Student: The target is a probable Fe(2+)-trafficking protein from Pseudomonadota: MTHTVHCQKLDKEAEGLNKPPYPGELGQRIYDTISQEAWALWLGQQTMFINEYRLSLIDAQAREFLQNEMKKFLWGDEQG

The starting antibody Fv is: VH: QVQLQESGPGLVKPSQTLSLTCSFSGFSLSAYPLGVGWIRQPSGKGLEWLAYINSRDVERYNPSLKSRLTISKDTSKNQVSLKITSVTAADTAVYFCARLDRFTYDYWGQGTLVTVSS VL: DIQMTQSTSSLSASVGDRVTITCRASQRIYIYVAWYQQKPGKAVKLLIYYASTLQSGVPSRFSGSGSGTDYTLTISSLQQEDFATYFCQQYYTLSTTFGQGTKLEIK

Structure prediction before any mutation:
């Protein structure tokens, strides 16, 4: 089943995700506004952060950093 | 205020080792996702990335120069150093240090000229 | 190694003009492009990252676009202070590379 979105990161119509990647409003926003292609780019970027800065996902501070960087990557500094 | 300042010898003879120091303030290399990198610019030419070191001690080098480059940091002094061995006239350039933030360089020093000459 | 080519080394324009500066990568780099401004006697300034995201404090007349291998920096209404050399950077690989620069001169 294809789900097409207007991908806000790539500014084009593209195939969306099969389901929200997270529960709640954040997952729904990603599902509604982000294409599979853009999501794959974020996952690549996330891997670079984890490896380059030797992050441990057990650490709440590392998880918060990654979530904040994900939002900036996907939607930019929308709220200024 | 984030500031970076390069210091170096000005003049270096061929075959010697060029040593550069970046002193910075307004940030610490203990914080994600920061680092410091070195970029050089020969007169009238483009920018060439040399190396960076990040807050978790990961070092990356330009592959074409890697055998000649050593980057290091002293977090307690807010300094990053670069050494380039076996210099030639091709190493004559303005050398910049810059803060690495999320894989781009958001604050740069003013640059220091290094001339390799006999 | 990924080559970044700025085919125009020098470009003349007048205050108020729309100016575009281009950069071509030797392979696909997706959105991993930044743009920098260099003025004589001043520190280099980051303008754009992720191909199109404006750095904080950069005037909105600057914009970036492109994907794949072809990228542009656009100045929508050129100001006197925009007279500078502009560089692109790829950071798709950790061995980052810069373009050779495009010098923007005011007529």

Where do they meet?

Tutor: Mostly on target helices, where L41, M48, F49, Y53, F65 and F73 offer nonpolar surface beside acidic E52 and E69. Numbering runs sequentially along each chain. All structures and binding outcomes here are computed, with none measured experimentally.

Student: How does heavy-chain P33V affect the thermodynamic favourability of binding?

Tutor: It is predicted to be essentially unaffected. Valine in CDR-H1 covers target Y53 and F65 as proline does, though a backbone hydrogen bond to Y53 disappears. The starting design stays.

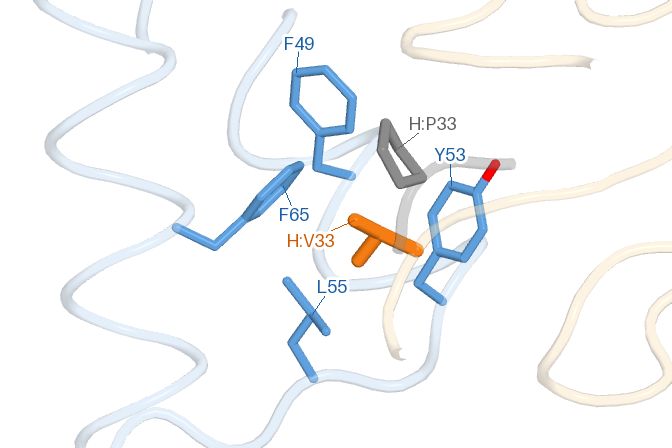
Heavy-chain P33V near target F49, Y53, L55 and F65, with the old side chain gray, the new orange and target residues blue. In every panel, a dashed line is a polar contact in that particular model; some don't hold up in repeat predictions, and the text doesn't count them.

Student: How does a candidate with heavy-chain R56H and R102E plus light-chain Y30T and Y50F compare?

Tutor: It probably underperforms the start by far, and its placement is too uncertain to assign contacts. Heavy-chain R102 originally forms a salt bridge with target E69, so glutamate might be repelled, but no substitution is isolated.

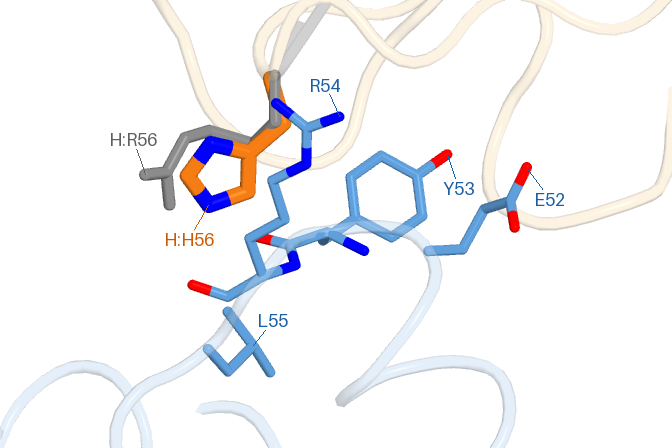
Heavy-chain R56H, laid onto the earlier pose, with target E52, Y53, R54 and L55.

Student: Which way does light-chain L94P shift binding?

Tutor: No real shift is predicted, so leucine stays. Proline in CDR-L3 still touches target E52 but loses M48, suggesting that this contact matters little.

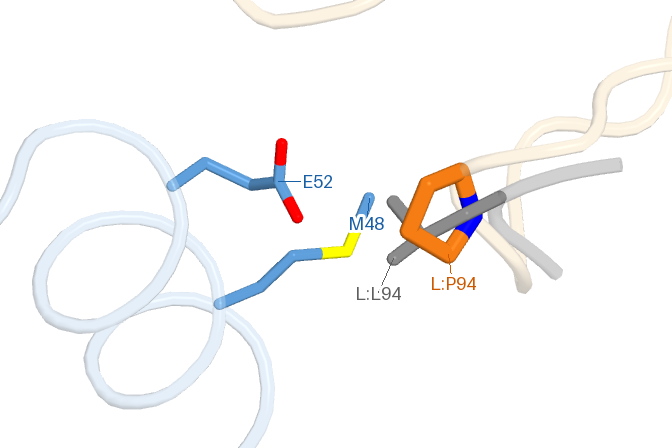
Light-chain L94P with target M48 and E52.

Student: Does light-chain Y32F make the antibody stick better?

Tutor: Yes, predicted binding improves. This CDR-L1 residue trades a hydrogen bond to the target's L41 backbone for packing against Q45 and F73. Without its hydroxyl, the ring may settle more snugly. This becomes the best design so far.

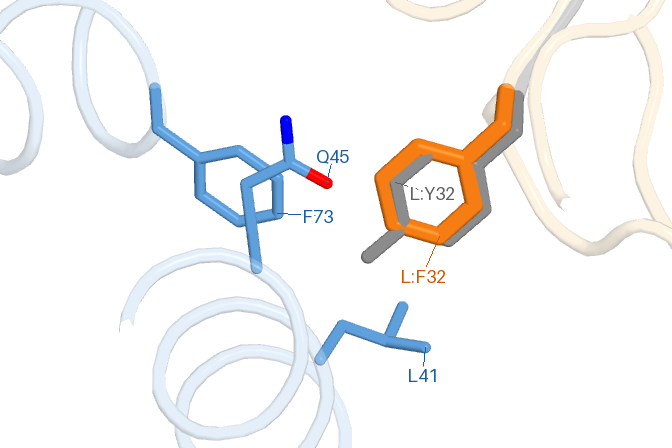
Light-chain Y32F with target L41, Q45 and F73.

Student: If that design acquires heavy-chain P33V, where does binding move?

Tutor: Probably nowhere. Valine keeps target F65 and exchanges the backbone hydrogen bond to Y53 for packing, apparently an even trade. Proline stays.

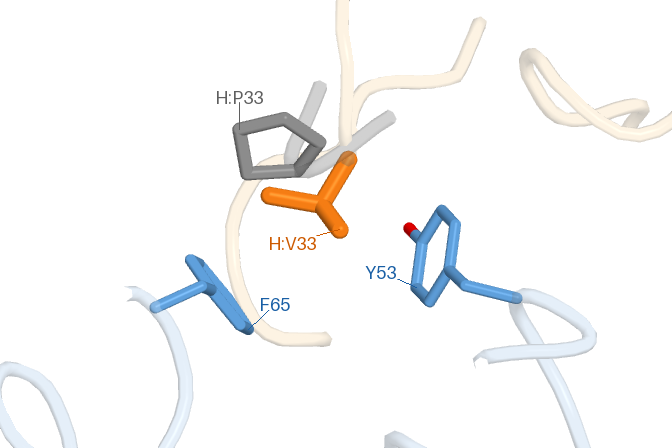
Heavy-chain P33V with target Y53 and F65.

Student: What does light-chain R28K do to the bound state?

Tutor: Its modelled stability is about the same. Neither positive side chain contacts the target steadily from this CDR-L1 position, and arginine remains.

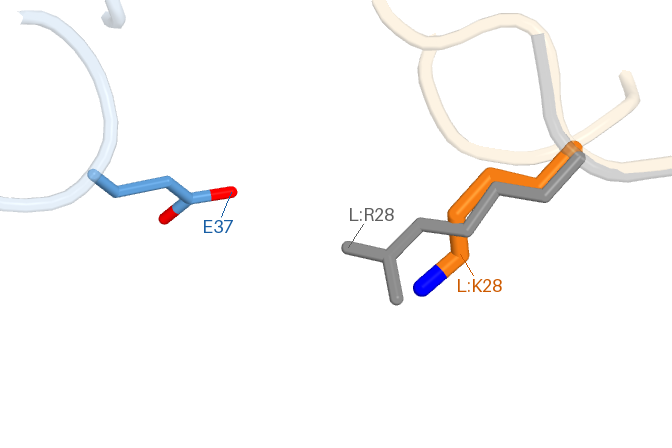
Light-chain R28K with target E37.

Student: How does heavy-chain F103L affect the favourability of binding?

Tutor: It is predicted to go down. Phenylalanine in CDR-H3 spans target M48, F49 and E52, whereas leucine reaches only M48. The broad ring seems to fit this surface better and is retained.

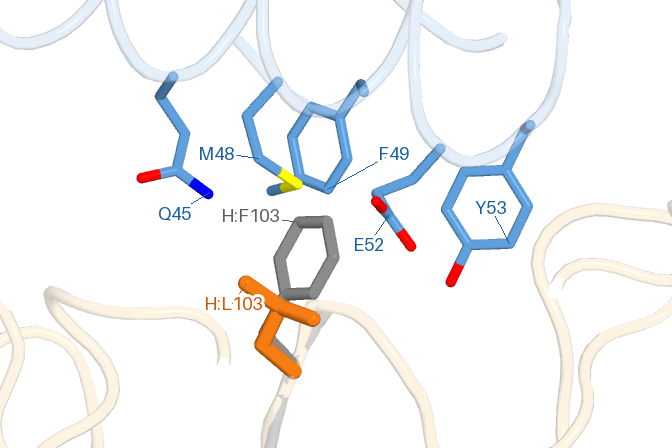
Heavy-chain F103L with target M48, F49 and E52.

Student: How does heavy-chain P33V with light-chain Y30D and I31L compare with the best design so far?

Tutor: It probably outperforms it, and all three carry forward. The valine adds packing against target Y53. In CDR-L1, aspartate keeps target L41, while leucine moves from L41 and F73 to K9. Light-chain Y50 also gains hydrogen bonds to target K9 and E69. Since valine alone changes little, the light-chain pair plausibly contributes.

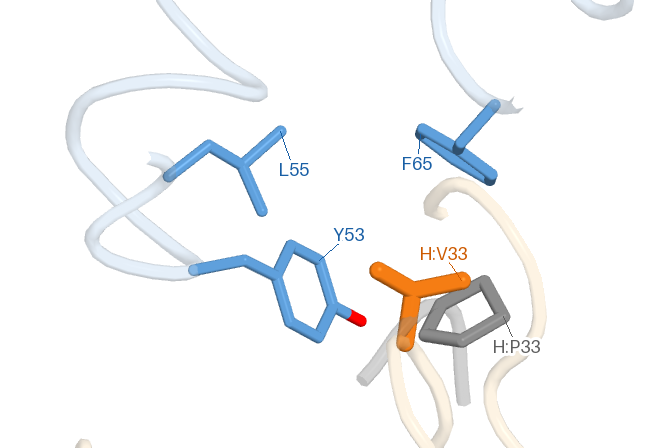
Heavy-chain P33V with target Y53, L55 and F65.

Student: In which direction does light-chain Y50L take binding?

Tutor: Downward, by prediction, so tyrosine stays. From CDR-L2 it hydrogen-bonds to target K9 and E69 and lies against E69, K72 and F73. Leucine keeps only F73, presumably lacking the reach and hydroxyl this mixed surface favours.

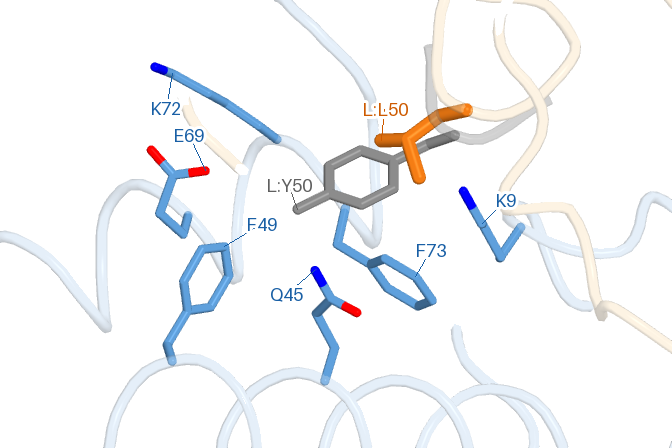
Light-chain Y50L with target K9, E69, K72 and F73.

Student: Does heavy-chain Y52F with light-chain L31Y and Y49R tighten binding?

Tutor: No, predicted binding is far worse, and the candidate is dropped. It has no reliable pose to explain why. Phenylalanine cannot keep the hydrogen bond to target E52, tyrosine might crowd target K9, and the framework arginine might repel target K72.

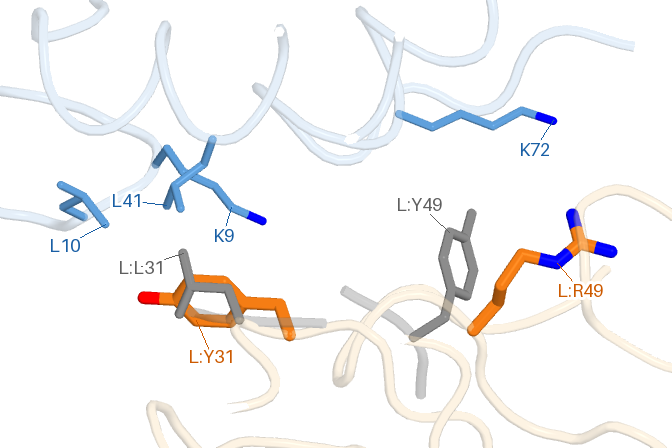
Light-chain L31Y and Y49R with target K9, L10, L41 and K72.

Student: Suppose the best design so far acquires heavy-chain Y32F, L34F, R56N and R102Y. Where does binding go?

Tutor: Most likely far downward, so none is kept. Heavy-chain Y102 loses arginine's salt bridge to target E69, and heavy-chain F32 loses the hydrogen bond to the target's A62 backbone. Either loss could matter. Heavy-chain N56 still bonds to target Y53, which heavy-chain position 34 only grazes before and after.

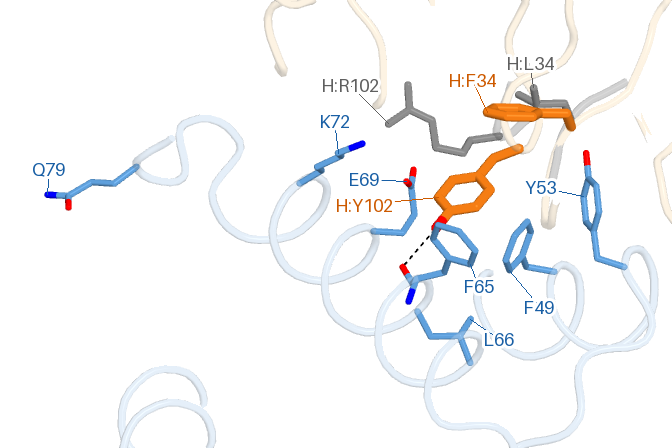
Heavy-chain R102Y and L34F with target F49, Y53, F65 and E69.

Student: How would you characterise the bound state with heavy-chain Y52A?

Tutor: It is predicted to be about as stable. Alanine in CDR-H2 gives up packing and a hydrogen bond with target E52, perhaps tolerably because heavy-chain R60 still pairs with that glutamate. The best design so far stands.

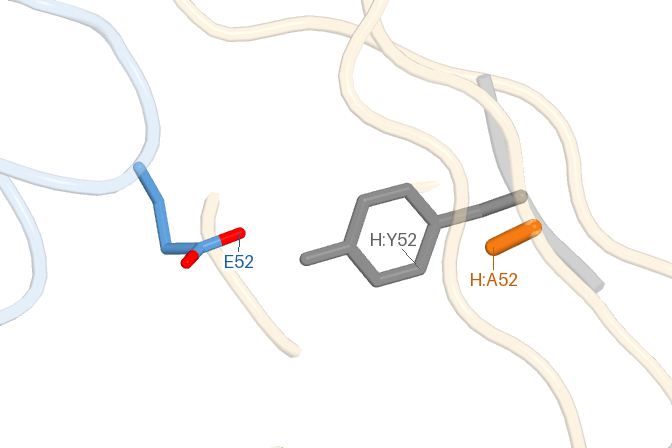
Heavy-chain Y52A with target E52.

Student: What happens to the favourability of binding with heavy-chain D101S?

Tutor: It is predicted to go up, and serine is adopted. Neither residue contacts the target steadily, so direct contacts don't explain this. Removing a charge may let CDR-H3 settle differently. Elsewhere, light-chain S52 gains a hydrogen bond to target K9, while heavy-chain R56 loses one to target Y53.

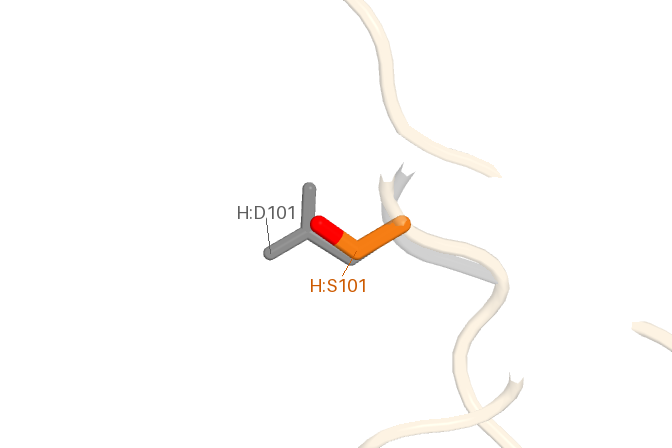
Heavy-chain D101S, with no target residue close enough to draw.

Student: How does light-chain F32L measure up to that design?

Tutor: It probably matches it. Leucine keeps target Q45 but loses F73, suggesting that a ring is dispensable here. Phenylalanine stays.

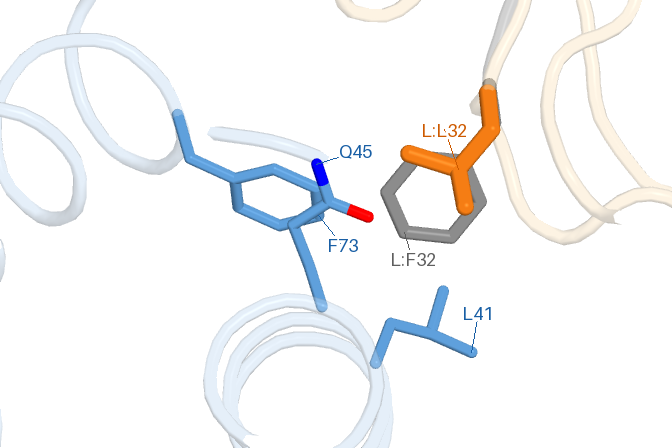
Light-chain F32L with target L41, Q45 and F73.

Student: Does light-chain Y92L move binding in either direction?

Tutor: Little movement is expected, and it isn't adopted. Both CDR-L3 side chains merely brush target M48. New contacts elsewhere, including a salt bridge from light-chain R28 to target E37, bring no evident benefit.

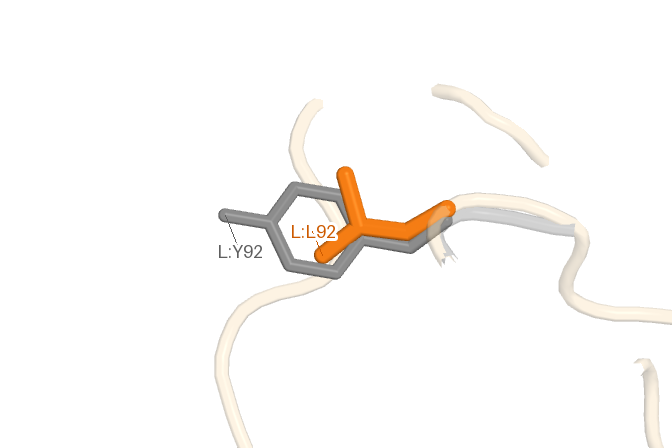
Light-chain Y92L, with no target residue close enough to draw.

Student: Does heavy-chain Y52A with light-chain F32L, Y92L and L94S make it stick better?

Tutor: Yes, modelled binding improves, and all four carry forward. Light-chain L32 keeps target Q45 and exchanges F73 for M48, while light-chain L31 gains target L10. The alanine and serine give up steady contact, and light-chain L92 remains marginal. Smaller side chains may let CDR-L1 seat better, but no substitution earns sole credit: three change little individually, and the serine never appears alone.

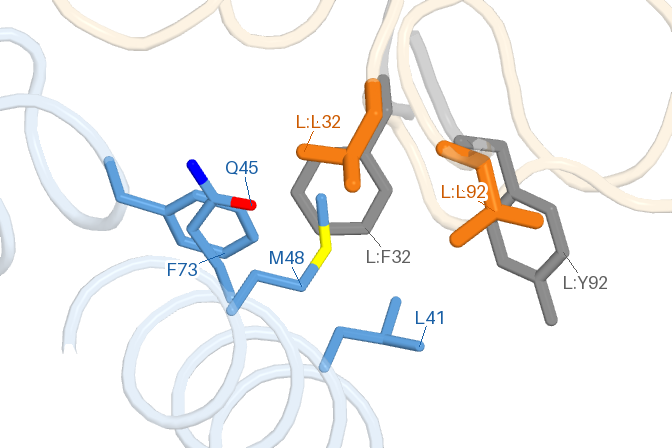
Light-chain F32L and Y92L with target L41, Q45, M48 and F73.

Student: If heavy-chain V33T and light-chain D30Y, L31I and L92D are added, where does binding move?

Tutor: Sharply downward, most likely. Light-chain I31 holds target L41 and F73 but loses K9 and L10. Light-chain Y30 still meets target L41, and heavy-chain T33 keeps its packing and adds a backbone hydrogen bond to target Y53. The lost loop contacts, or the charge of light-chain D92 near target M48, might be responsible.

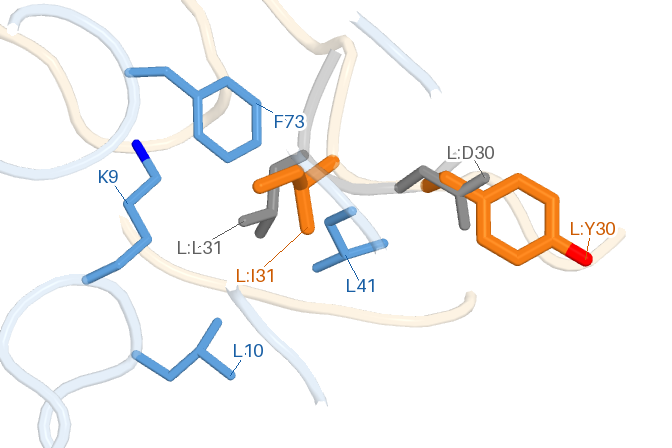
Light-chain L31I and D30Y with target K9, L10, L41 and F73.

Student: Which design is best overall?

Tutor: The one carrying heavy-chain P33V, Y52A and D101S with light-chain Y30D, I31L, Y32L, Y92L and L94S. It has a confidently modelled interface and is predicted to bind far better than the start: VH: QVQLQESGPGLVKPSQTLSLTCSFSGFSLSAYVLGVGWIRQPSGKGLEWLAAINSRDVERYNPSLKSRLTISKDTSKNQVSLKITSVTAADTAVYFCARLSRFTYDYWGQGTLVTVSS VL: DIQMTQSTSSLSASVGDRVTITCRASQRIDLLVAWYQQKPGKAVKLLIYYASTLQSGVPSRFSGSGSGTDYTLTISSLQQEDFATYFCQQYLTSSTTFGQGTKLEIK

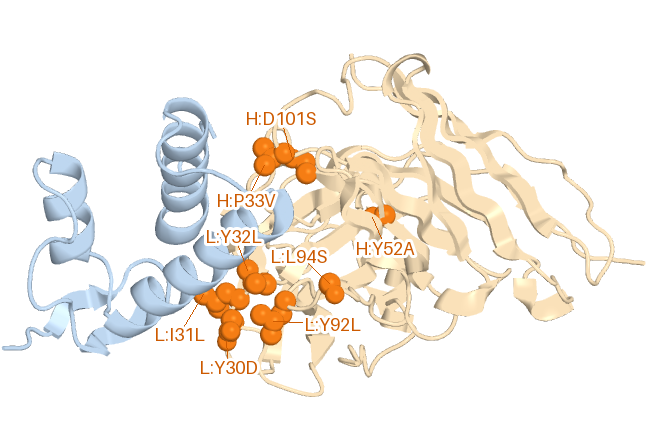
The final complex, with the target pale blue, the binder pale orange and side chains that differ from the start as orange spheres.

Student: What does this target want from a binder?

Tutor: The predictions favour aromatic rings over leucine at two positions: heavy-chain F103 across target M48, F49 and E52, and light-chain Y50, which combines packing with hydrogen bonds to target K9 and E69. They also favour nonpolar phenylalanine or leucine at light-chain 32, beside target Q45, and serine over aspartate at heavy-chain 101.

With less certainty, contacts and combined substitutions support heavy-chain R60 and R102 opposite target E52 and E69, heavy-chain Y32 against target A62 and F65, and light-chain L31 reaching target K9 and L10. Heavy-chain 52 and light-chain 94 can be small. Avoid combinations that remove the salt bridge to target E69 or replace light-chain L31, since those seen here are all predicted to bind far worse.